Client: What surface of the target, a YCII-related domain-containing protein, does this nanobody cover?
The target sequence is MNAMRIVQATADSEAGRMPSQQELSEMGAFNEQLVAAGIMLAGEGLHATQRGRRIHFGGTAPTVEAGPFGPASEQIAGCWLWDVRSLDEAVEWASRAPLR
The starting nanobody is QVQLVESGGGLVQPGGRLRLSCAASGFTFSRYTMQWYRQSPGTERELVAAINSDGTETDYGDSVKGRFTISRDNAKTTVYLEMNSLKPEDTATYYCSAYASVLFYWGRGTQVTVSS

Predicted starting complex, target first:
């Protein structure tokens, strides 16, 4: 089955700061495990919300809001598409991610 | 379709030099932090070097600091690793990678062998 893992932005990702060596090493190792297990189908990283647009529907016409958007923890930084046997497997893999 | 293609590996004597290149396509290269990793048989992948999206910040693993230099050319969508003073311990498959927020893209690797 396909599961989508949505990743929240951080203050660092919104600012475009260089990832630490620890982050690069831990995330690289985790991603390698996902690829080796055949789980990783696709993924995309997004720009910081400063470049983003939101379209609001609900009035007589749509309106457009330009970024940045806050708080960062409520914004999307990217997503992964996974091929897993069940939602429980997806949760198990997601719980191993070296994130907060 | 994302592709990272490494080249420039080979056999070199201790104290020698090599320059690795990684040609990237299928994504907006200038948005990504680029990295080199390496792996010897029976070990985990090790971060060697990283360079931020505009090339203004670099970082190196302790074992290669002062000997290796990462650089990038955003117009050519290419990242480089200049390797000097090579040691037998540097023998590994070297992988190019790209990172943005959530995603890692990996190349297939190029072999570097340092042997007398």
């Amino acid at each position: 089955m396909n599961a989508m893992r949505i990743v929240q932005a951080t203050a660092d990702s919104e600012a475009g700061r260089m990832p630490s060596q620890q982050e690069l090493s831990e995330m690289g190792a985790f991603n390698e495990q996902l690829v080796a297990a055949g789980i990783m189908l696709a993924g995309e990283g997004l720009h910081a919300t400063q470049r983003g647009r939101r379209i609001h529907f609900g009035g007589t016409a749509p309106t457009v809001e330009a970024g940045p958007f806050g708080p960062a923890s409520e914004q999307i930084a990217g997503c992964w598409l996974w091929d897993v046997r069940s939602l429980d497997e997806a949760v198990e893999w997601a719980s191993r991610a070296p994130l907060r | 379709q994302v592709q990272l293609v490494e080249s420039g590996g080979g056999l070199v004597q201790p104290g020698g030099r090599l320059r690795l290149s990684c040609a990237a396509s299928g994504f907006t290269f200038s948005r990504y932090t680029m990295q080199w990793y390496r792996q010897s048989p029976g070990t985990e992948r090790e971060l060697v070097a990283a360079i931020n999206s505009d090339g203004t910040e670099t970082d190196y693993g302790d074992s290669v600091k002062g000997r290796f230099t990462i650089s990038r050319d955003n117009a050519k969508t290419t990242v480089y690793l200049e390797m000097n003073s090579l040691k037998p311990e540097d023998t590994a498959t070297y992988y190019c990678s790209a990172y943005a927020s959530v995603l890692f893209y990996w190349g297939r690797g190029t072999q570097v062998t340092v042997s007398s």

Consultant: It covers a helical face running from the target's Q21 to E32, the loop at M18 and P19, and neighbouring strands bearing V7, G43 to G45 and W80. Numbering is sequential along each chain, with no antibody scheme. All structures and binding effects here are computed estimates, untested by experiment.

Client: What happens to binding in the R31→Y/E57→Y mutant?

Consultant: It likely goes down. In the starting design, CDR1's R31 hydrogen-bonds to the target's H47, and CDR2's E57 rests against its M18. With two tyrosines there is no reliable pose, so neither swap can be singled out. The starting design remains the incumbent, our best so far.

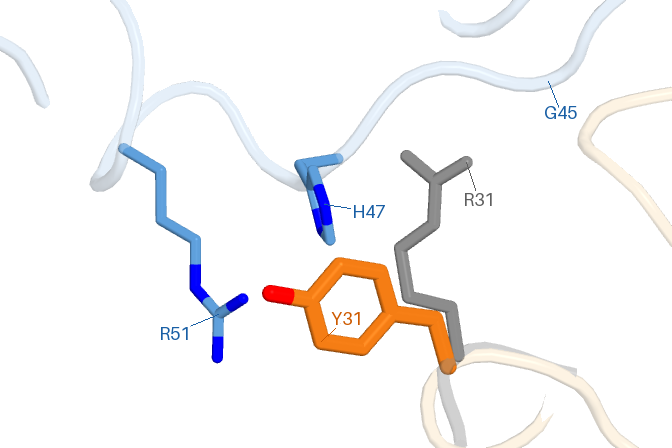
R31→Y overlaid on the earlier pose near the target's G45, H47 and R51, with the old side chain gray, the new one orange and target residues blue. Each close-up shows one of several predicted models, with close polar atoms joined by dashes; the text follows the consensus of the predictions, so the two can differ.

Client: Tell me if Y99→Q compromises binding.

Consultant: Yes, predicted binding is compromised. This CDR3 tyrosine lies against the target's P19 and L24 and hydrogen-bonds to its E23. The glutamine mutant has no dependable pose. Glutamine can still hydrogen-bond, so the missing ring is the probable cause.

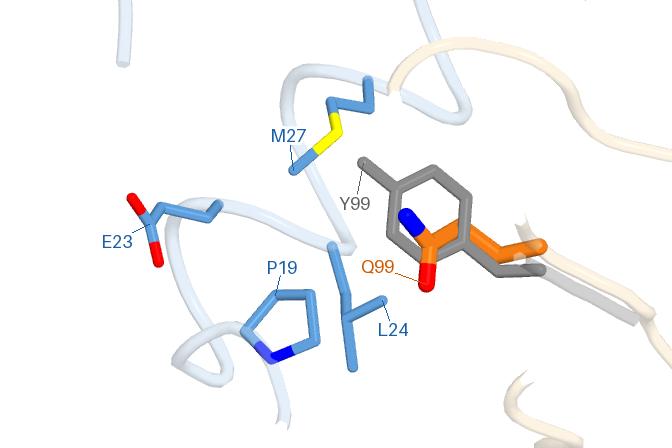
Y99→Q beside the target's P19, E23, L24 and M27.

Client: Is A100→D harmful or helpful to the complex?

Consultant: Helpful, by prediction. In CDR3, alanine only grazes the target's G45, whereas aspartate hydrogen-bonds to its backbone. The binder's R31 and V102 also engage G45, plausibly outweighing contacts lost by its L103, Y105 and W106. This becomes the incumbent.

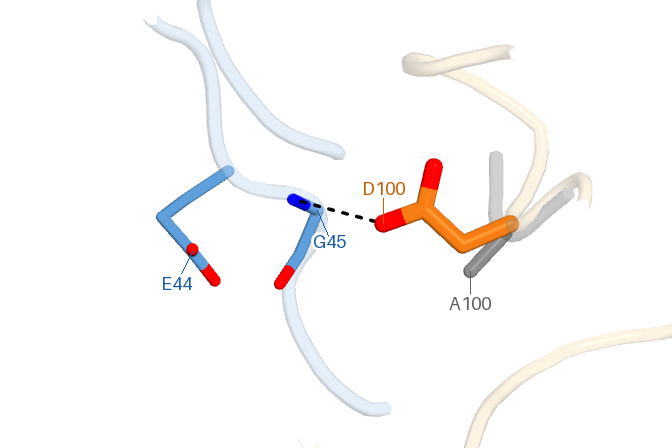
A100→D near the target's E44 and G45.

Client: Relative to that incumbent, is S101→R a tighter or a looser binder?

Consultant: Neither; predicted affinity is about the same. This CDR3 serine has no stable partner. Arginine reaches the target's S13 and P19, hydrogen-bonds to the R17 backbone and forms a salt bridge with E23. The contacts don't explain why this brings no gain. Serine stays.

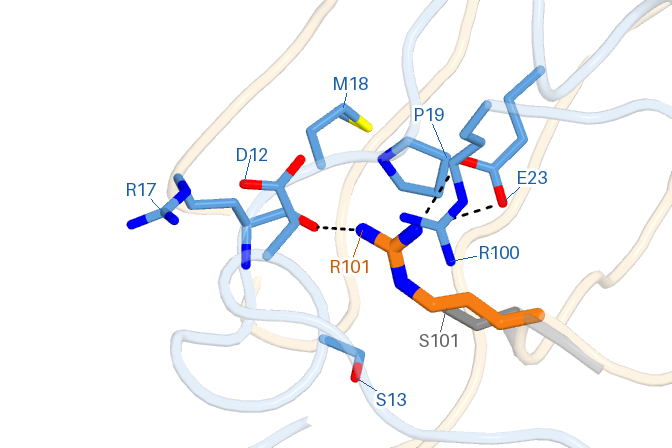
S101→R with the target's D12, S13, R17, M18, P19, E23 and R100.

Client: Characterise the effect of D100→L on binding.

Consultant: Unfavourable: modelled binding suffers. Leucine touches the target's G45 but its side chain cannot make aspartate's hydrogen bond, and the binder's R31 and V102 lose their G45 contacts too. Nonpolar bulk seems a poor match for this stretch of backbone. Aspartate is kept.

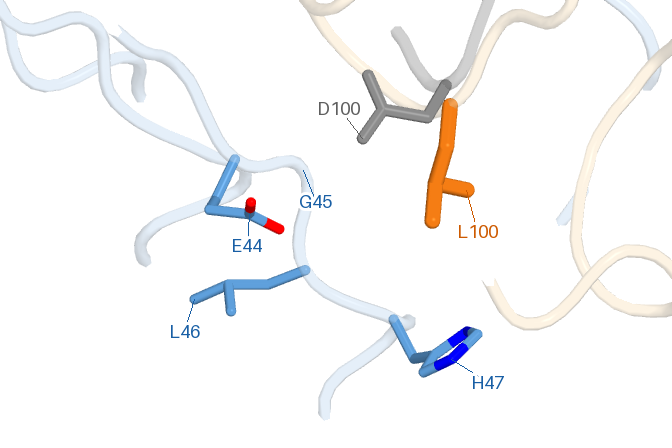
D100→L beside the target's E44, G45, L46 and H47.

Client: What happens to binding with E57→D/L103→R?

Consultant: It likely goes up. The shorter acid in CDR2 still meets the target's M18. In CDR3, arginine keeps leucine's contact with the target's G43 and extends to M40, while the binder's F104 gains a backbone hydrogen bond to the target's N31. Positive charge may suit the nearby target E44, but the credit cannot be divided. Both swaps enter the incumbent.

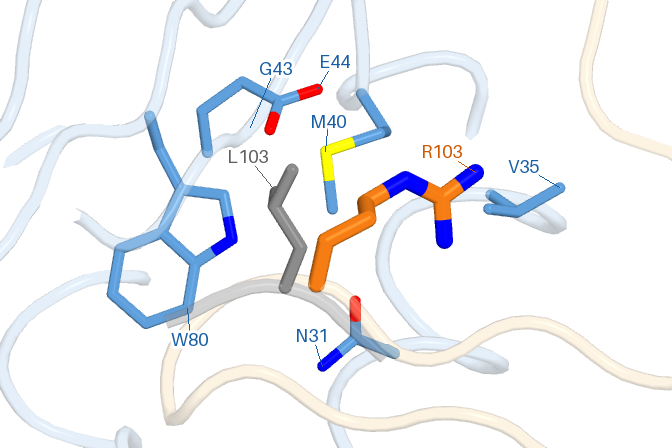
L103→R among the target's N31, V35, M40, G43, E44 and W80.

Client: Tell me if A50→G compromises binding.

Consultant: It doesn't; it is predicted to strengthen it greatly. This CDR2 alanine brushes the target's M18 and L24, and glycine brushes only M18. The gains lie nearby: the binder's T33 settles against M18, while its N52 and D57 hydrogen-bond to the target backbone at G16 and M18, respectively. Removing a methyl may let these loops sit closer, although the binder's D59 and Y60 lose their hydrogen bonds to the target's Q21. Glycine is carried forward.

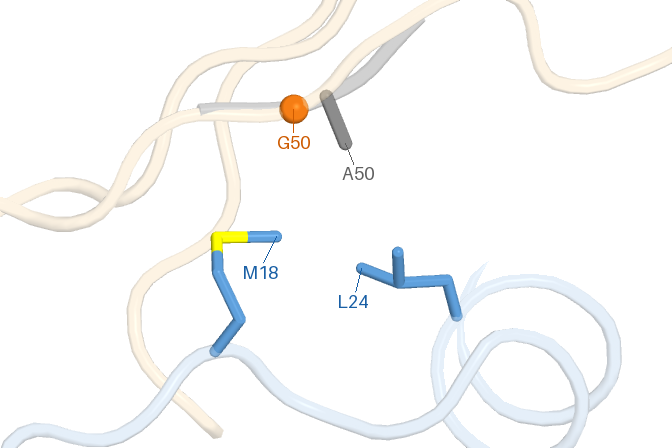
A50→G near the target's M18 and L24.

Client: On this background, is S101→R harmful or helpful?

Consultant: Neither; the prediction is roughly neutral. Arginine again replaces serine's glancing contacts with a reach to the target's S13, P19, R17 and E23, and the bonds to its Q21 return. However, the binder's R103 and F104 lose hydrogen bonds to the target's N31, so gains and losses may cancel. The incumbent stands.

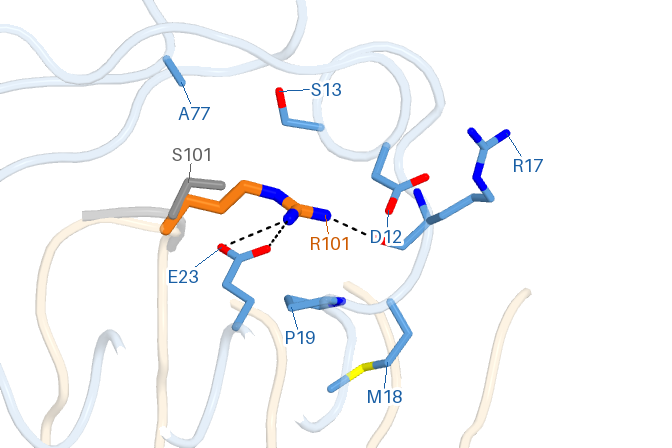
S101→R with the target's D12, S13, R17, M18, P19, E23 and A77.

Client: Does Y32→E bind more tightly or more loosely than the incumbent?

Consultant: Much more loosely, as modelled. The CDR1 tyrosine skims the target's E44, while glutamate finds no lasting partner. The binder's R103 and F104 lose their bonds to the target's N31, and its Y99 loses packing against the target's E23. Repulsion from E44 or a shift in CDR3 might contribute. This mutant is set aside.

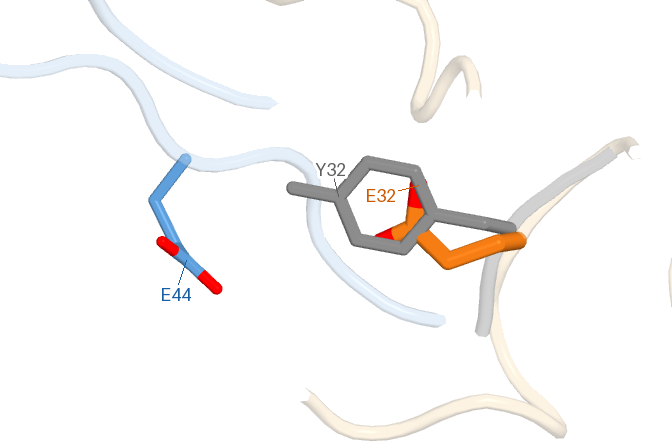
Y32→E near the target's E44.

Client: Characterise the effect of T58→W/V102→K.

Consultant: Strongly unfavourable in the prediction. CDR2's T58 hardly meets the target's M18, but CDR3's V102 nestles among the target's V7, G43 to G45, G78 and W80, with backbone hydrogen bonds to N31 and W80. The mutant has no trustworthy pose. A long, charged lysine probably fits that snug site badly, though the tryptophan could also be responsible. Neither is kept.

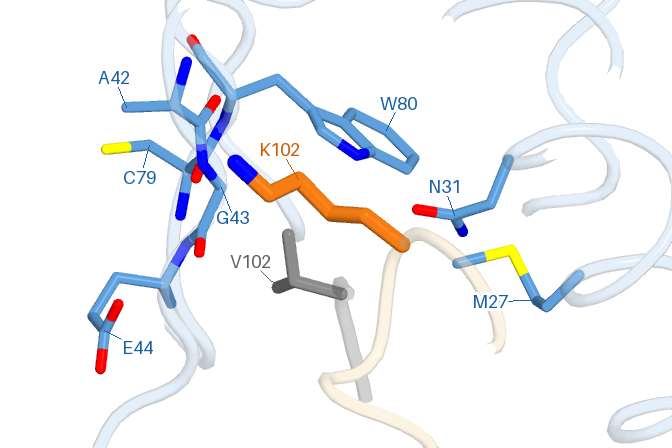
V102→K overlaid on the earlier pose among the target's M27, N31, A42, G43, E44, C79 and W80.

Client: What happens to binding with I51→L/R103→E?

Consultant: It likely falls sharply. Either residue at CDR2 position 51 has only marginal contact with the target's M18. At 103, glutamate hydrogen-bonds to the target's G43 backbone but gives up arginine's contacts with N31 and M40, and the binder's F104 also loses its bond to N31. Placing an acid near the target's E44 is a plausible cause, though the swaps aren't separated. The incumbent holds.

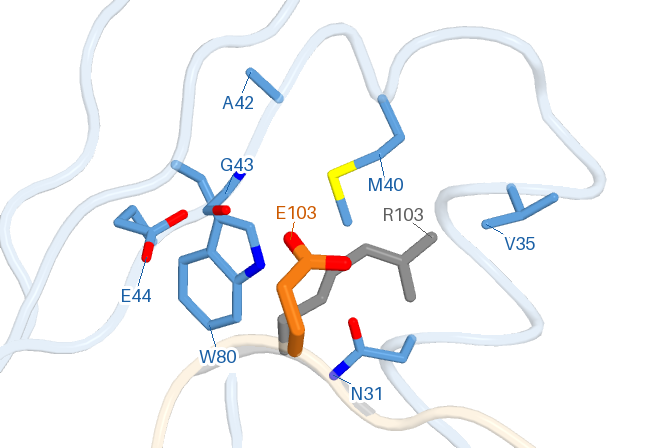
R103→E among the target's N31, V35, M40, A42, G43, E44 and W80.

Client: Tell me if D100→S compromises binding.

Consultant: Yes, severely, according to the prediction. Serine still hydrogen-bonds to the target's G45 backbone and removes aspartate's like-charge approach to E44, which sounds attractive. Yet both position 100 and the binder's V102 lose packing against G45. A hydrogen bond alone appears insufficient here, and the contacts don't fully explain so large a drop. Aspartate stays.

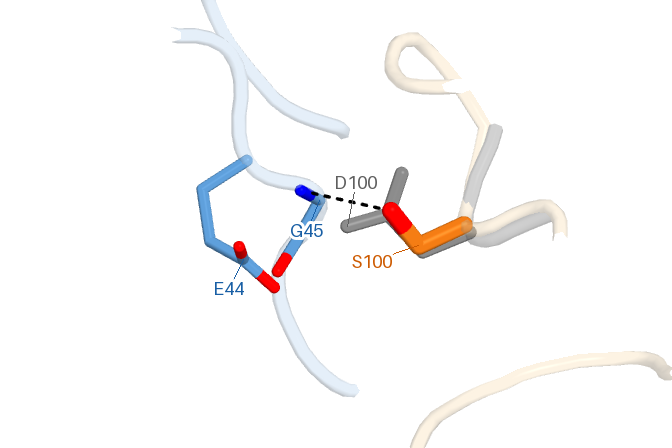
D100→S beside the target's E44 and G45.

Client: Is T33→W/F104→I harmful or helpful?

Consultant: Very harmful, as computed. CDR1's T33 sits against the target's M18 and P19, while CDR3's F104 lies along the helix at the target's L24, G28 and N31. No credible pose emerges for the mutant. Tryptophan may crowd the loop, and isoleucine may cover the helix poorly; either could be to blame. Both are dropped.

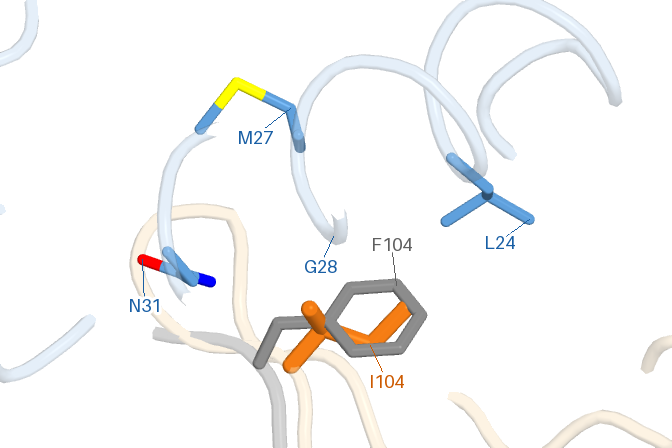
F104→I beside the target's L24, M27, G28 and N31.

Client: Against the incumbent, is Y32→E/S101→R tighter or looser?

Consultant: Tighter, by prediction. Glutamate again has no steady partner where tyrosine skimmed the target's E44. Arginine engages the target's S13, P19, R17 and E23, and the binder's D59 and Y60 regain Q21 as hydrogen bonds to the target's N31 are lost. These are nearly the changes seen with arginine alone, so the contacts don't explain why a neutral swap and a very damaging one help together. The pair joins the incumbent.

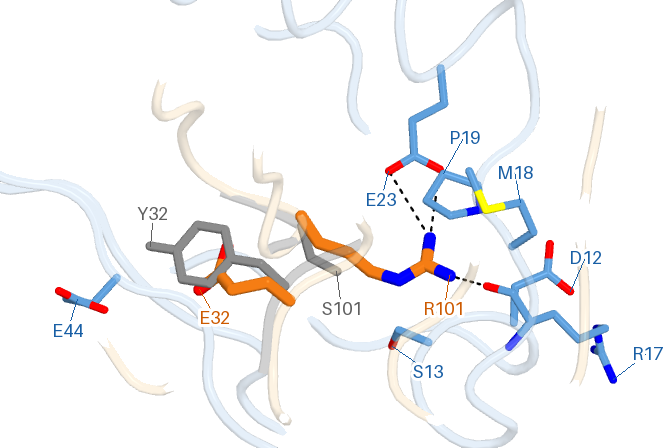
Y32→E/S101→R with the target's D12, S13, R17, M18, P19, E23 and E44.

Client: Characterise the effect of D57→N.

Consultant: Unfavourable: binding is expected to weaken. Asparagine still touches the target's M18 but loses aspartate's hydrogen bond to that backbone, and the binder's D59 loses packing against the target's Q21. A charged carboxylate is probably the better acceptor here, so it is retained.

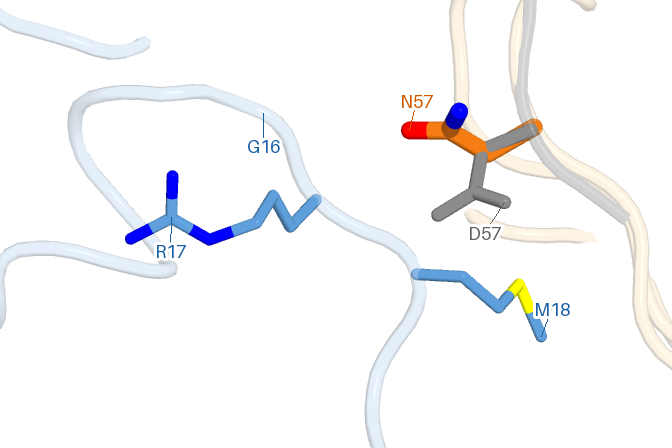
D57→N near the target's G16, R17 and M18.

Client: What happens to binding with F104→V?

Consultant: It likely drops a long way. Phenylalanine spans the target's L24, M27, G28 and N31, whereas valine reaches only M27 and G28. The binder's L47, N52 and D59 lose contacts as well. With no side chain at G28, the helix presumably offers room that a broad ring fills and valine cannot. Phenylalanine stays.

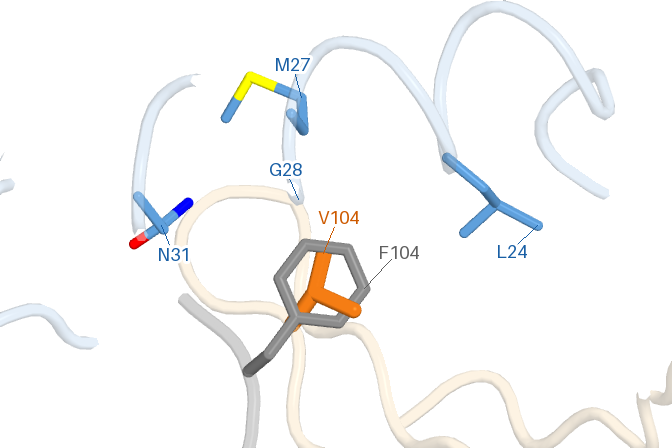
F104→V beside the target's L24, M27, G28 and N31.

Client: Which design comes out best overall?

Consultant: The one carrying Y32→E/A50→G/E57→D/A100→D/S101→R/L103→R. Its modelled interface is confident, and it is predicted to bind far better than the start.
Its sequence is QVQLVESGGGLVQPGGRLRLSCAASGFTFSRETMQWYRQSPGTERELVAGINSDGTDTDYGDSVKGRFTISRDNAKTTVYLEMNSLKPEDTATYYCSAYDRVRFYWGRGTQVTVSS

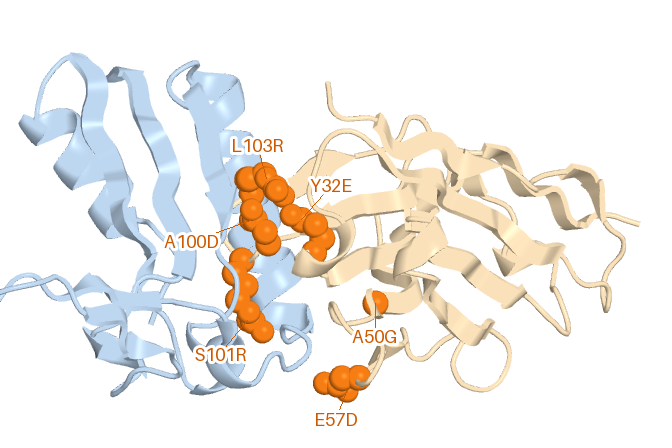
The whole final complex, with the target pale blue, the binder pale orange and side chains that differ from the start as orange spheres.

Client: So what does this target want from a binder?

Consultant: The predictions favor a CDR3 with aromatic rings at 99 and 104 against the target's helix, and aspartate at 100 against its G45 backbone. The best design also seats a compact valine at 102 by the target's V7 and W80, though that position is never varied alone. Arginines at binder positions 31, 45, 101 and 103 pair with the target's E44, E32, E23 and E44, respectively. Around the target's M18, the predictions favor glycine at binder position 50 and aspartate at 57, with T33 and N52 close by, while D59 and Y60 hold the target's Q21.

They argue against glutamine at 99, valine at 104, leucine or serine at 100, and asparagine at 57. Added bulk at 31, 33, 57 or 58, lysine at 102 and glutamate at 103 are suspect, but only from paired swaps. Glutamate at 32 is favored only alongside arginine at 101, so those two are best judged together.